# Fitting an antibody Fv to the strands and loops of a DUF3224 protein

The surface covered here is a set of beta strands and their neighbouring loops on a bacterial DUF3224 domain-containing protein. It offers aromatic side chains to pack against, charged and polar groups among them, and backbone available for hydrogen bonds.

Target sequence: MSTSATGQFDTISWDEHPFGEANGGSKLARATVTNVFRGDIEGRGTLEYLMVYHDDESATFIGLEQVVGRLADREGSFVLQHSGTYRDSVATGTWTVVPGSGTGDLSGLTGEGSFEARHGQPATYTLRLTLD

Starting Fv: VH: DVQLQESGPSLVKPSQTLSLTCSVTGDPVTSYDLSWIRKFPGNRLEYMGYVKGLYLRKYNPSLKSRISITRDTSKNQYYLDLNSVTTEDTATYYCANEYFDYWGQGTLVTVSA VL: DIVLTQSPATLSVTPGNSVSLSCRASQSVEDLLHWYQQKSHESPRLLIKYASERNSGIPSRFSGSGSGTDFTLSINSVETEDFGMYFCQQVYEDPFTFGGGTKLEIK

The two are predicted to dock like this:
Amino acid sequence: MSTSATGQFDTISWDEHPFGEANGGSKLARATVTNVFRGDIEGRGTLEYLMVYHDDESATFIGLEQVVGRLADREGSFVLQHSGTYRDSVATGTWTVVPGSGTGDLSGLTGEGSFEARHGQPATYTLRLTLD
Amino acid sequence: DVQLQESGPSLVKPSQTLSLTCSVTGDPVTSYDLSWIRKFPGNRLEYMGYVKGLYLRKYNPSLKSRISITRDTSKNQYYLDLNSVTTEDTATYYCANEYFDYWGQGTLVTVSA
Amino acid sequence: DIVLTQSPATLSVTPGNSVSLSCRASQSVEDLLHWYQQKSHESPRLLIKYASERNSGIPSRFSGSGSGTDFTLSINSVETEDFGMYFCQQVYEDPFTFGGGTKLEIK
């Protein structure tokens, strides 16, 4: 069964720490982030990001986010793999549901999607999901 | 319950630098973006800018290169520096979180000789 | 910069009556507009976010409507604690500008 999920999320905490400096002066950081999801997904995400800050005021990030909550009437958890960039005050990223990560009524969940986040606004997301 | 509180001098002389601190407390303690806003006499509000994460900043162009917003992650504090102030910088200064649902109490800064 | 024009500048009302406050943007801000209450010597209090979503803890007598350029804050059955300044703010593009405010006062 395939379905589409759309909605928003807000970041409620962001605990960021440097861990290195790359060639050319780029900075490396990691962050523990908590998100609250609304819309077709209702729940809470705990996210670990690894980030590279470039000297042109942009950033590249990857991460894993465990989302606990509900997709429509299905309760459980799943893990999103993040990959994205921050540029010109906009974060954009792609998501993949990590195969095998679903629990409860979300067991067997797979999918791909994206999000966009601008300062001062909730982030928006779209996922295409399949439940075997 | 997140709480924000501004602190710093209430009187600054023209041409000096205005420096304020926003302290963030409560549970959870951290905020991703923190904004500074000021309210002039006569009820005009001006968005000054924000800090995002460790290294990203965005400032209102009206403040040009006079403004600097920084943070100290070890103290959970955010800082506003406004250089070369004039009497026109007299205002109540606020910090607020990214979604503007938490504001500090505000601190009045008077710029006077 | 996006200009927000609030009207009226002052609104006198008897407690128990209902009022509507207007905020108009110089260009579309979609639904990315907030409403605040600010009483004397207090910080702004977020009432309505994103044009129509009531913030946590805000009484149901407050509601917001509109999109694009025209926005309305409605207060049903005004209470004495509601008197003060009301501001709108757009969060569509930097810098996040505010309206000039509407003063709500007792008639």

All structures and binding outcomes below are computational estimates, and none has been measured. Binder residues carry H: for the heavy chain or L: for the light chain, while target residues have no prefix. Numbering is sequential along each chain and follows no antibody scheme.

In the starting model, CDR-H2 covers E16 to P18, K27, Y53, E57 and Y86, while CDR-H1 reaches W14 and CDR-H3 meets D10 and T11. Both chains gather around the loop from H119 to P122. Each mutant is built on and compared with the baseline, meaning the best design so far.

## Around H119 and the neighbouring strand

H:E98D + H:Y99N is predicted to hurt binding badly. H:Y99 originally rests on D10 and hydrogen bonds to the T11 backbone, while H:E98 grazes R118, H119 and G120. Neither shorter replacement keeps a steady contact. The pose shifts, H:D33 lets go of H119, and L:F96 leaves G120. CDR-H3 seems to need reach here, though the two replacements cannot be judged separately.

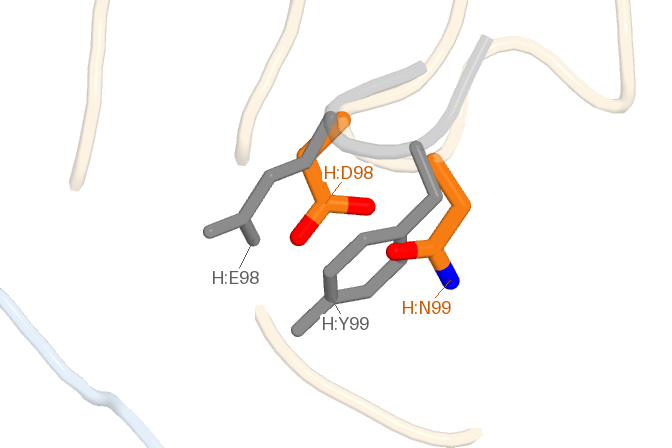
H:E98D + H:Y99N is shown with the old binder laid onto the new pose, old side chains gray and new ones orange, and no target residue (blue in close-ups) near enough to draw. Dashes in these pictures mark polar contacts in a single prediction; some don't hold up in repeat predictions, and the text doesn't count them.

For H:D33S + H:K52F, predicted affinity declines. H:D33 packs and hydrogen bonds with H119, whereas the serine bonds to the W14 backbone. The phenylalanine also goes to W14, giving up the lysine's contact with Y86. The Fv sits in a different pose, and the new contacts apparently do not make up for the old arrangement.

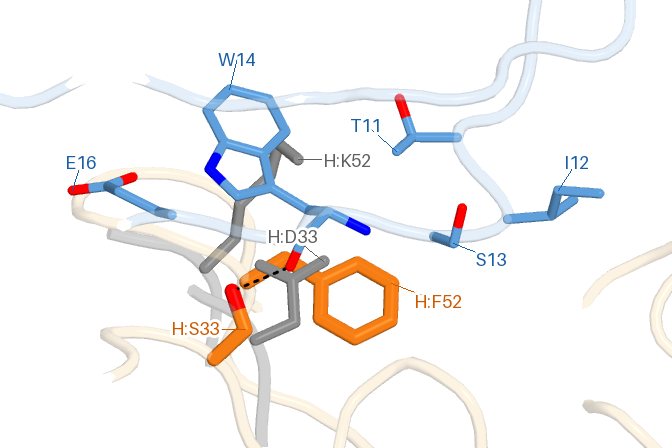
H:D33S + H:K52F appears beside T11 to W14 and E16, with the old binder laid onto the new pose.

Against the baseline, H:Y50H + L:V91Y loses on modelled affinity. The histidine still lies against H119, and L:Y91 packs on G120 and Q121 and hydrogen bonds to Q121, which the valine held through its backbone. CDR-H3 even gains contacts along this loop. However, H:D33 and H:Y47 both lose their hydrogen bonds to H119, and H:D33 its packing, so the rearrangement may leave that histidine less well accommodated.

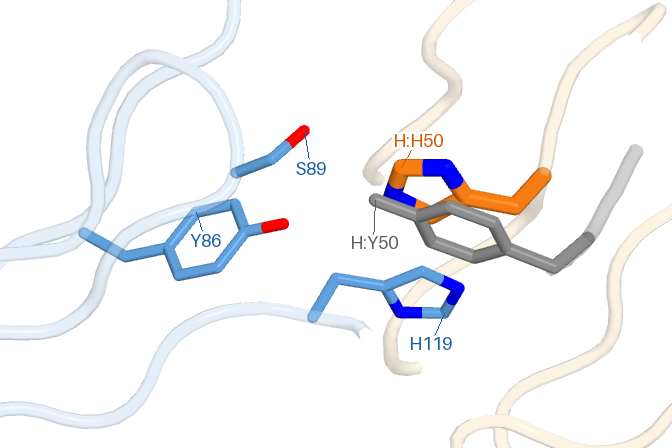
H:Y50H is shown with Y86, S89 and H119.

## The patch around K27 and Y53

H:Y55F + L:Y50W is likely detrimental to binding relative to the baseline. The phenylalanine keeps the tyrosine's packing on K27 and Y53, and over on the loop the tryptophan touches Q121 as well as P122. The contacts do not explain the loss. Both replacements remove a hydroxyl, which may matter beside polar side chains.

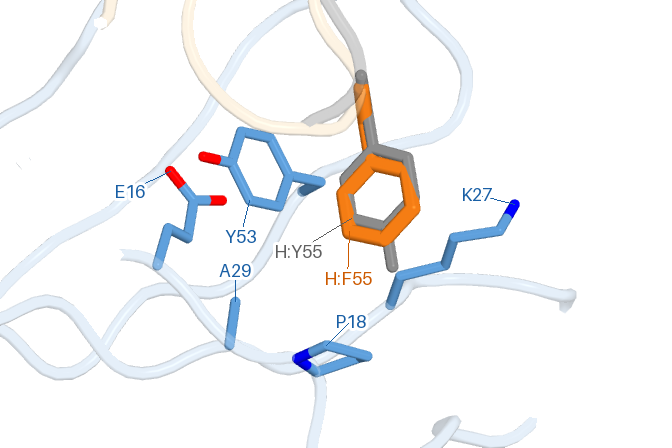
H:Y55F is shown among E16, P18, K27, A29 and Y53.

Modelling H:Y55V + H:L56A suggests that it hurts binding severely. The valine keeps Y53 but no longer reaches K27, and of the leucine's partners Y53, E57 and Y86, the alanine retains only Y86. Packing on H119, H17 and D10 disappears elsewhere too. Large side chains probably fill this patch and help seat the rest of the heavy chain.

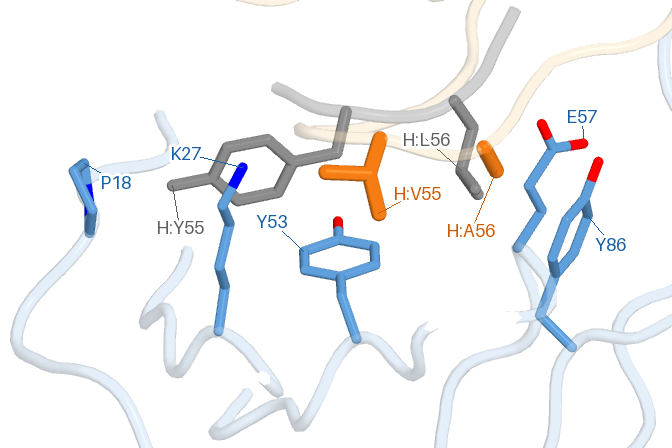
H:Y55V + H:L56A is shown with P18, K27, Y53, E57 and Y86.

## The Q121 loop and the flanks of CDR-H2

With L:L32F + L:Y92H, computed affinity improves, and this mutant becomes the baseline. L:F32 packs on Q121 as the leucine did, and L:H92 preserves the backbone hydrogen bond to Q121. A flat ring may cover the glutamine better, but the partners are unchanged and neither replacement is tested alone. The H:D33 hydrogen bond to H119 is lost, so a gain is possible without it.

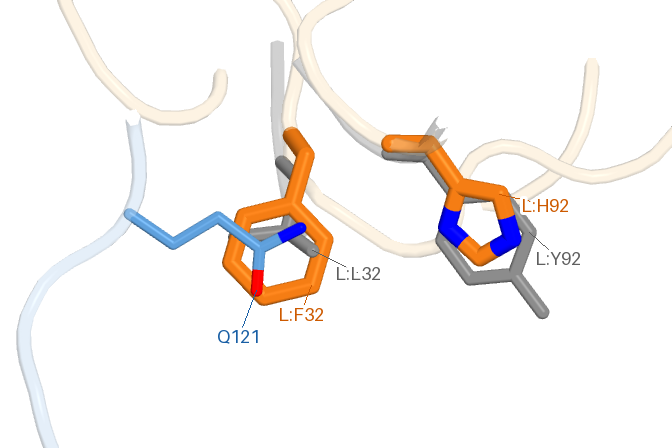
L:L32F + L:Y92H is shown next to Q121.

Against this new baseline, H:Y32F + H:L54R ties on predicted affinity and is not kept. Either ring at H:32 only brushes W14. H:R54 retains the leucine's backbone hydrogen bond to E16 and its packing on E16 and P18, adding a bond to the E16 backbone while losing H17. Those changes may roughly cancel.

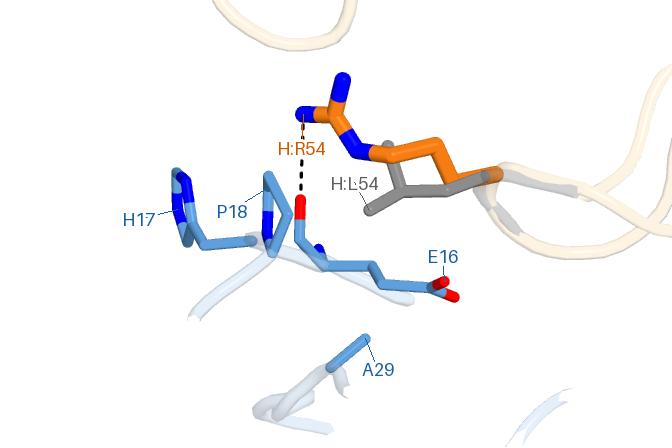
H:L54R is shown with E16, H17, P18 and A29.

H:R57F + L:F96W is expected to be highly detrimental to binding. L:F96 sits against H119 and G120, but the tryptophan finds no steady contact. In a different pose, H:F57 takes over those two residues, whereas the arginine only skimmed E57. The indole may be too large for its place, or the new phenylalanine may compete for the loop.

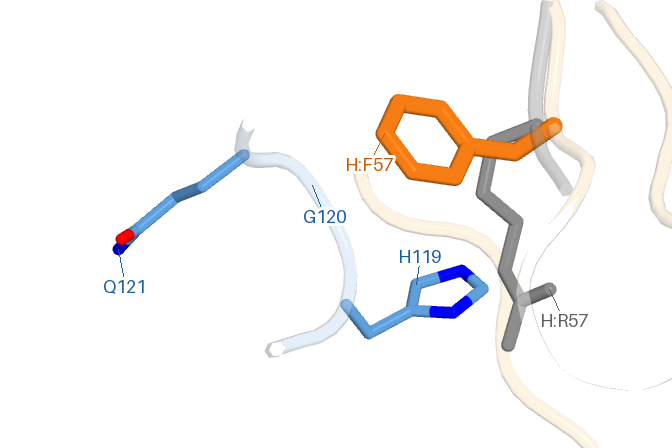
H:R57F appears beside H119, G120 and Q121, with the old binder laid onto the new pose.

Evaluated in the model, H:K52T + H:E98Y helps binding, and both replacements join the baseline. The threonine maintains the lysine's contact with Y86. H:E98 by now packs on H119 and bonds to the G120 backbone; the tyrosine keeps that packing and bonds to the Q121 backbone. H:D33 also regains its hydrogen bond to H119. A ring with a polar tip plausibly suits a histidine flanked by exposed backbone, although the threonine may contribute as well.

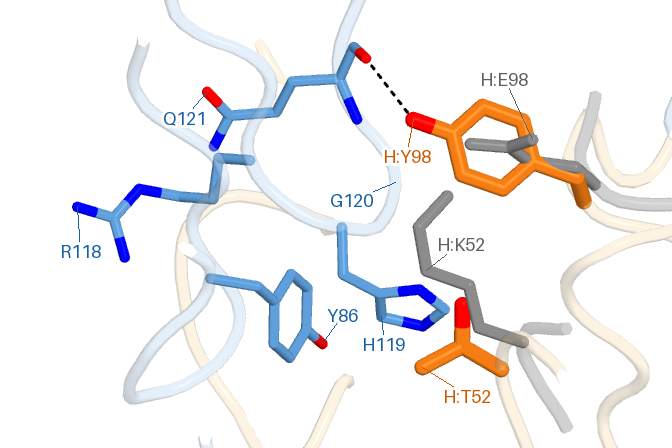
H:K52T + H:E98Y is shown with Y86 and R118 to Q121.

## CDR-H1 along S13 to D15

For H:D27F + H:V29T, predicted affinity holds steady, so the baseline stays. Neither residue at H:27 engages the target consistently, and the threonine exchanges the valine's packing on S13 for a glancing touch on W14. That S13 contact appears to be worth little.

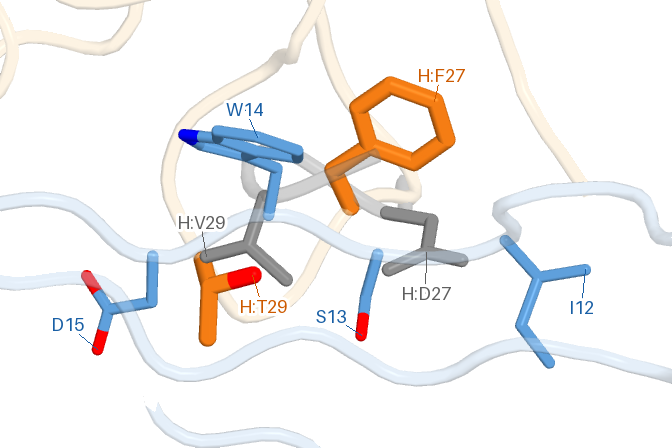
H:D27F + H:V29T is shown alongside I12 to D15.

H:V29R + H:S31I wins against the baseline on computed affinity and is carried forward. In place of the valine's S13 contact, H:R29 packs on D15 and forms a backbone-to-backbone hydrogen bond with W14. H:Y98 gains packing on G120, as does H:Y99 on D10. A positive charge near D15 is a reasonable explanation. H:31 has no steady contact before or after, but an indirect effect of the isoleucine remains possible.

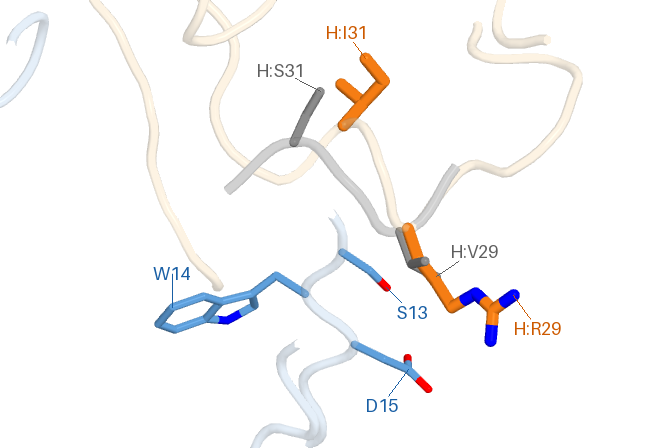
H:V29R + H:S31I is shown with S13, W14 and D15.

## Polar contacts at Y86, S89 and the H119 loop

Relative to the baseline, H:Y50V + H:K58R is likely very damaging to binding. H:Y50 at this stage hydrogen bonds to Y86 and S89 while leaning on H119, and the valine keeps only the H119 contact. H:R58 turns the lysine's faint touch on S89 into packing and a hydrogen bond, but CDR-H3 loses packing on G120 and D10. The arginine seemingly cannot stand in for a tyrosine that links separate parts of the target.

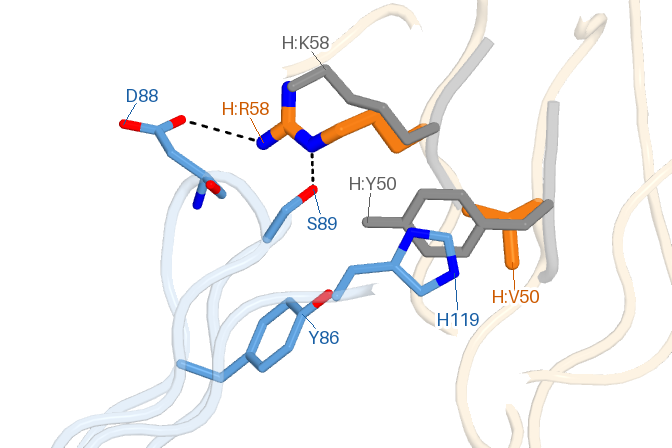
H:Y50V + H:K58R is shown with Y86, D88, S89 and H119.

H:G53Y + L:Y50H hurts binding in the prediction. The glycine hardly meets target E16 and Y53, whereas the new tyrosine lies against W14 and Y86. L:H50 still covers Q121 and P122 but trades a hydrogen bond to the G120 backbone for one to Q121. Meanwhile L:F32 comes off P122 and L:V91 off G120. A looser light-chain hold may outweigh the added packing, and losing the glycine could also strain CDR-H2.

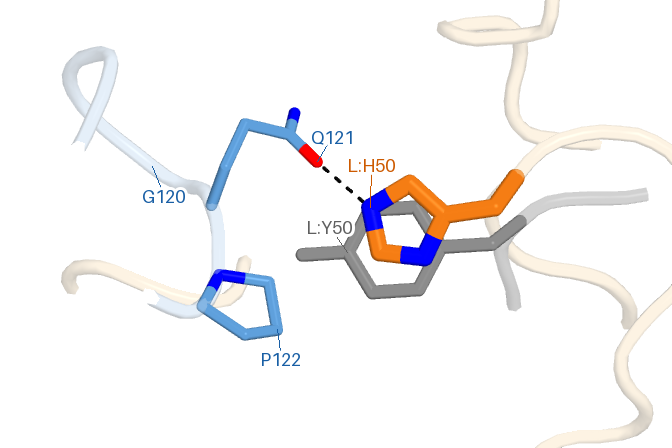
L:Y50H is shown with G120, Q121 and P122.

For H:D33Q + L:D94H, expected affinity falls. The glutamine hydrogen bonds to H119 as the aspartate did, but L:H94 loses the bond to S89 and finds no steady partner. H:Y98 also loses its bond to the R118 backbone and its packing on G120, and H:Y99 leaves D10. Both replacements remove a short acidic side chain, and either could be responsible.

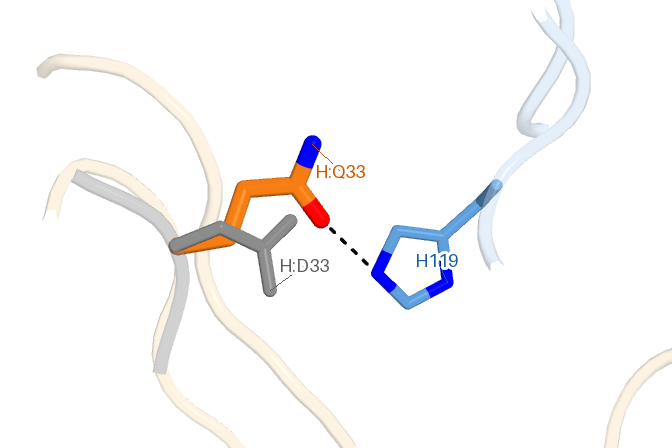
H:D33Q is shown beside H119.

## The interface as a whole

The best design combines H:V29R + H:S31I + H:K52T + H:E98Y with L:L32F + L:Y92H. It is predicted to bind far better than the start, with a confidently modelled interface.

Its sequence: VH: DVQLQESGPSLVKPSQTLSLTCSVTGDPRTIYDLSWIRKFPGNRLEYMGYVTGLYLRKYNPSLKSRISITRDTSKNQYYLDLNSVTTEDTATYYCANYYFDYWGQGTLVTVSA VL: DIVLTQSPATLSVTPGNSVSLSCRASQSVEDFLHWYQQKSHESPRLLIKYASERNSGIPSRFSGSGSGTDFTLSINSVETEDFGMYFCQQVHEDPFTFGGGTKLEIK

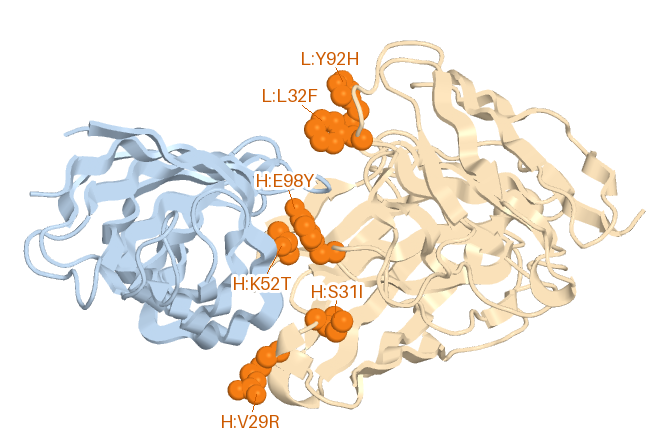
The whole final complex is shown with the target pale blue, the binder pale orange, and side chains that differ from the start as orange spheres.

Since every replacement comes paired with another, preferences at single positions are inferences. The predictions favor surrounding the H119 to P122 loop with aromatics: tyrosines at H:50, H:98 and L:50, which both pack and hydrogen bond, and phenylalanines at L:32 and L:96. The backbones of L:V91 and L:H92 hold Q121, while the short acids H:D33 and L:D94 bond to H119 and S89.

Along the strands, they favor tyrosine at H:99 for D10 and T11, arginine at H:29 beside D15, and the bulk of H:Y55 and H:L56 over Y53 and its neighbours. A compact threonine suffices at H:52, and H:27, H:32 and H:54 tolerate the replacements tried.

They disfavor shortening the contacting side chains of CDR-H3, hollowing out H:55 and H:56, or giving up the tyrosine at position 50 of either chain. Larger rings at H:52, H:53, H:57, L:91 and L:96 also appear only in mutants with weaker predicted binding, so added bulk is best avoided where it disturbs the hold on the H119 loop.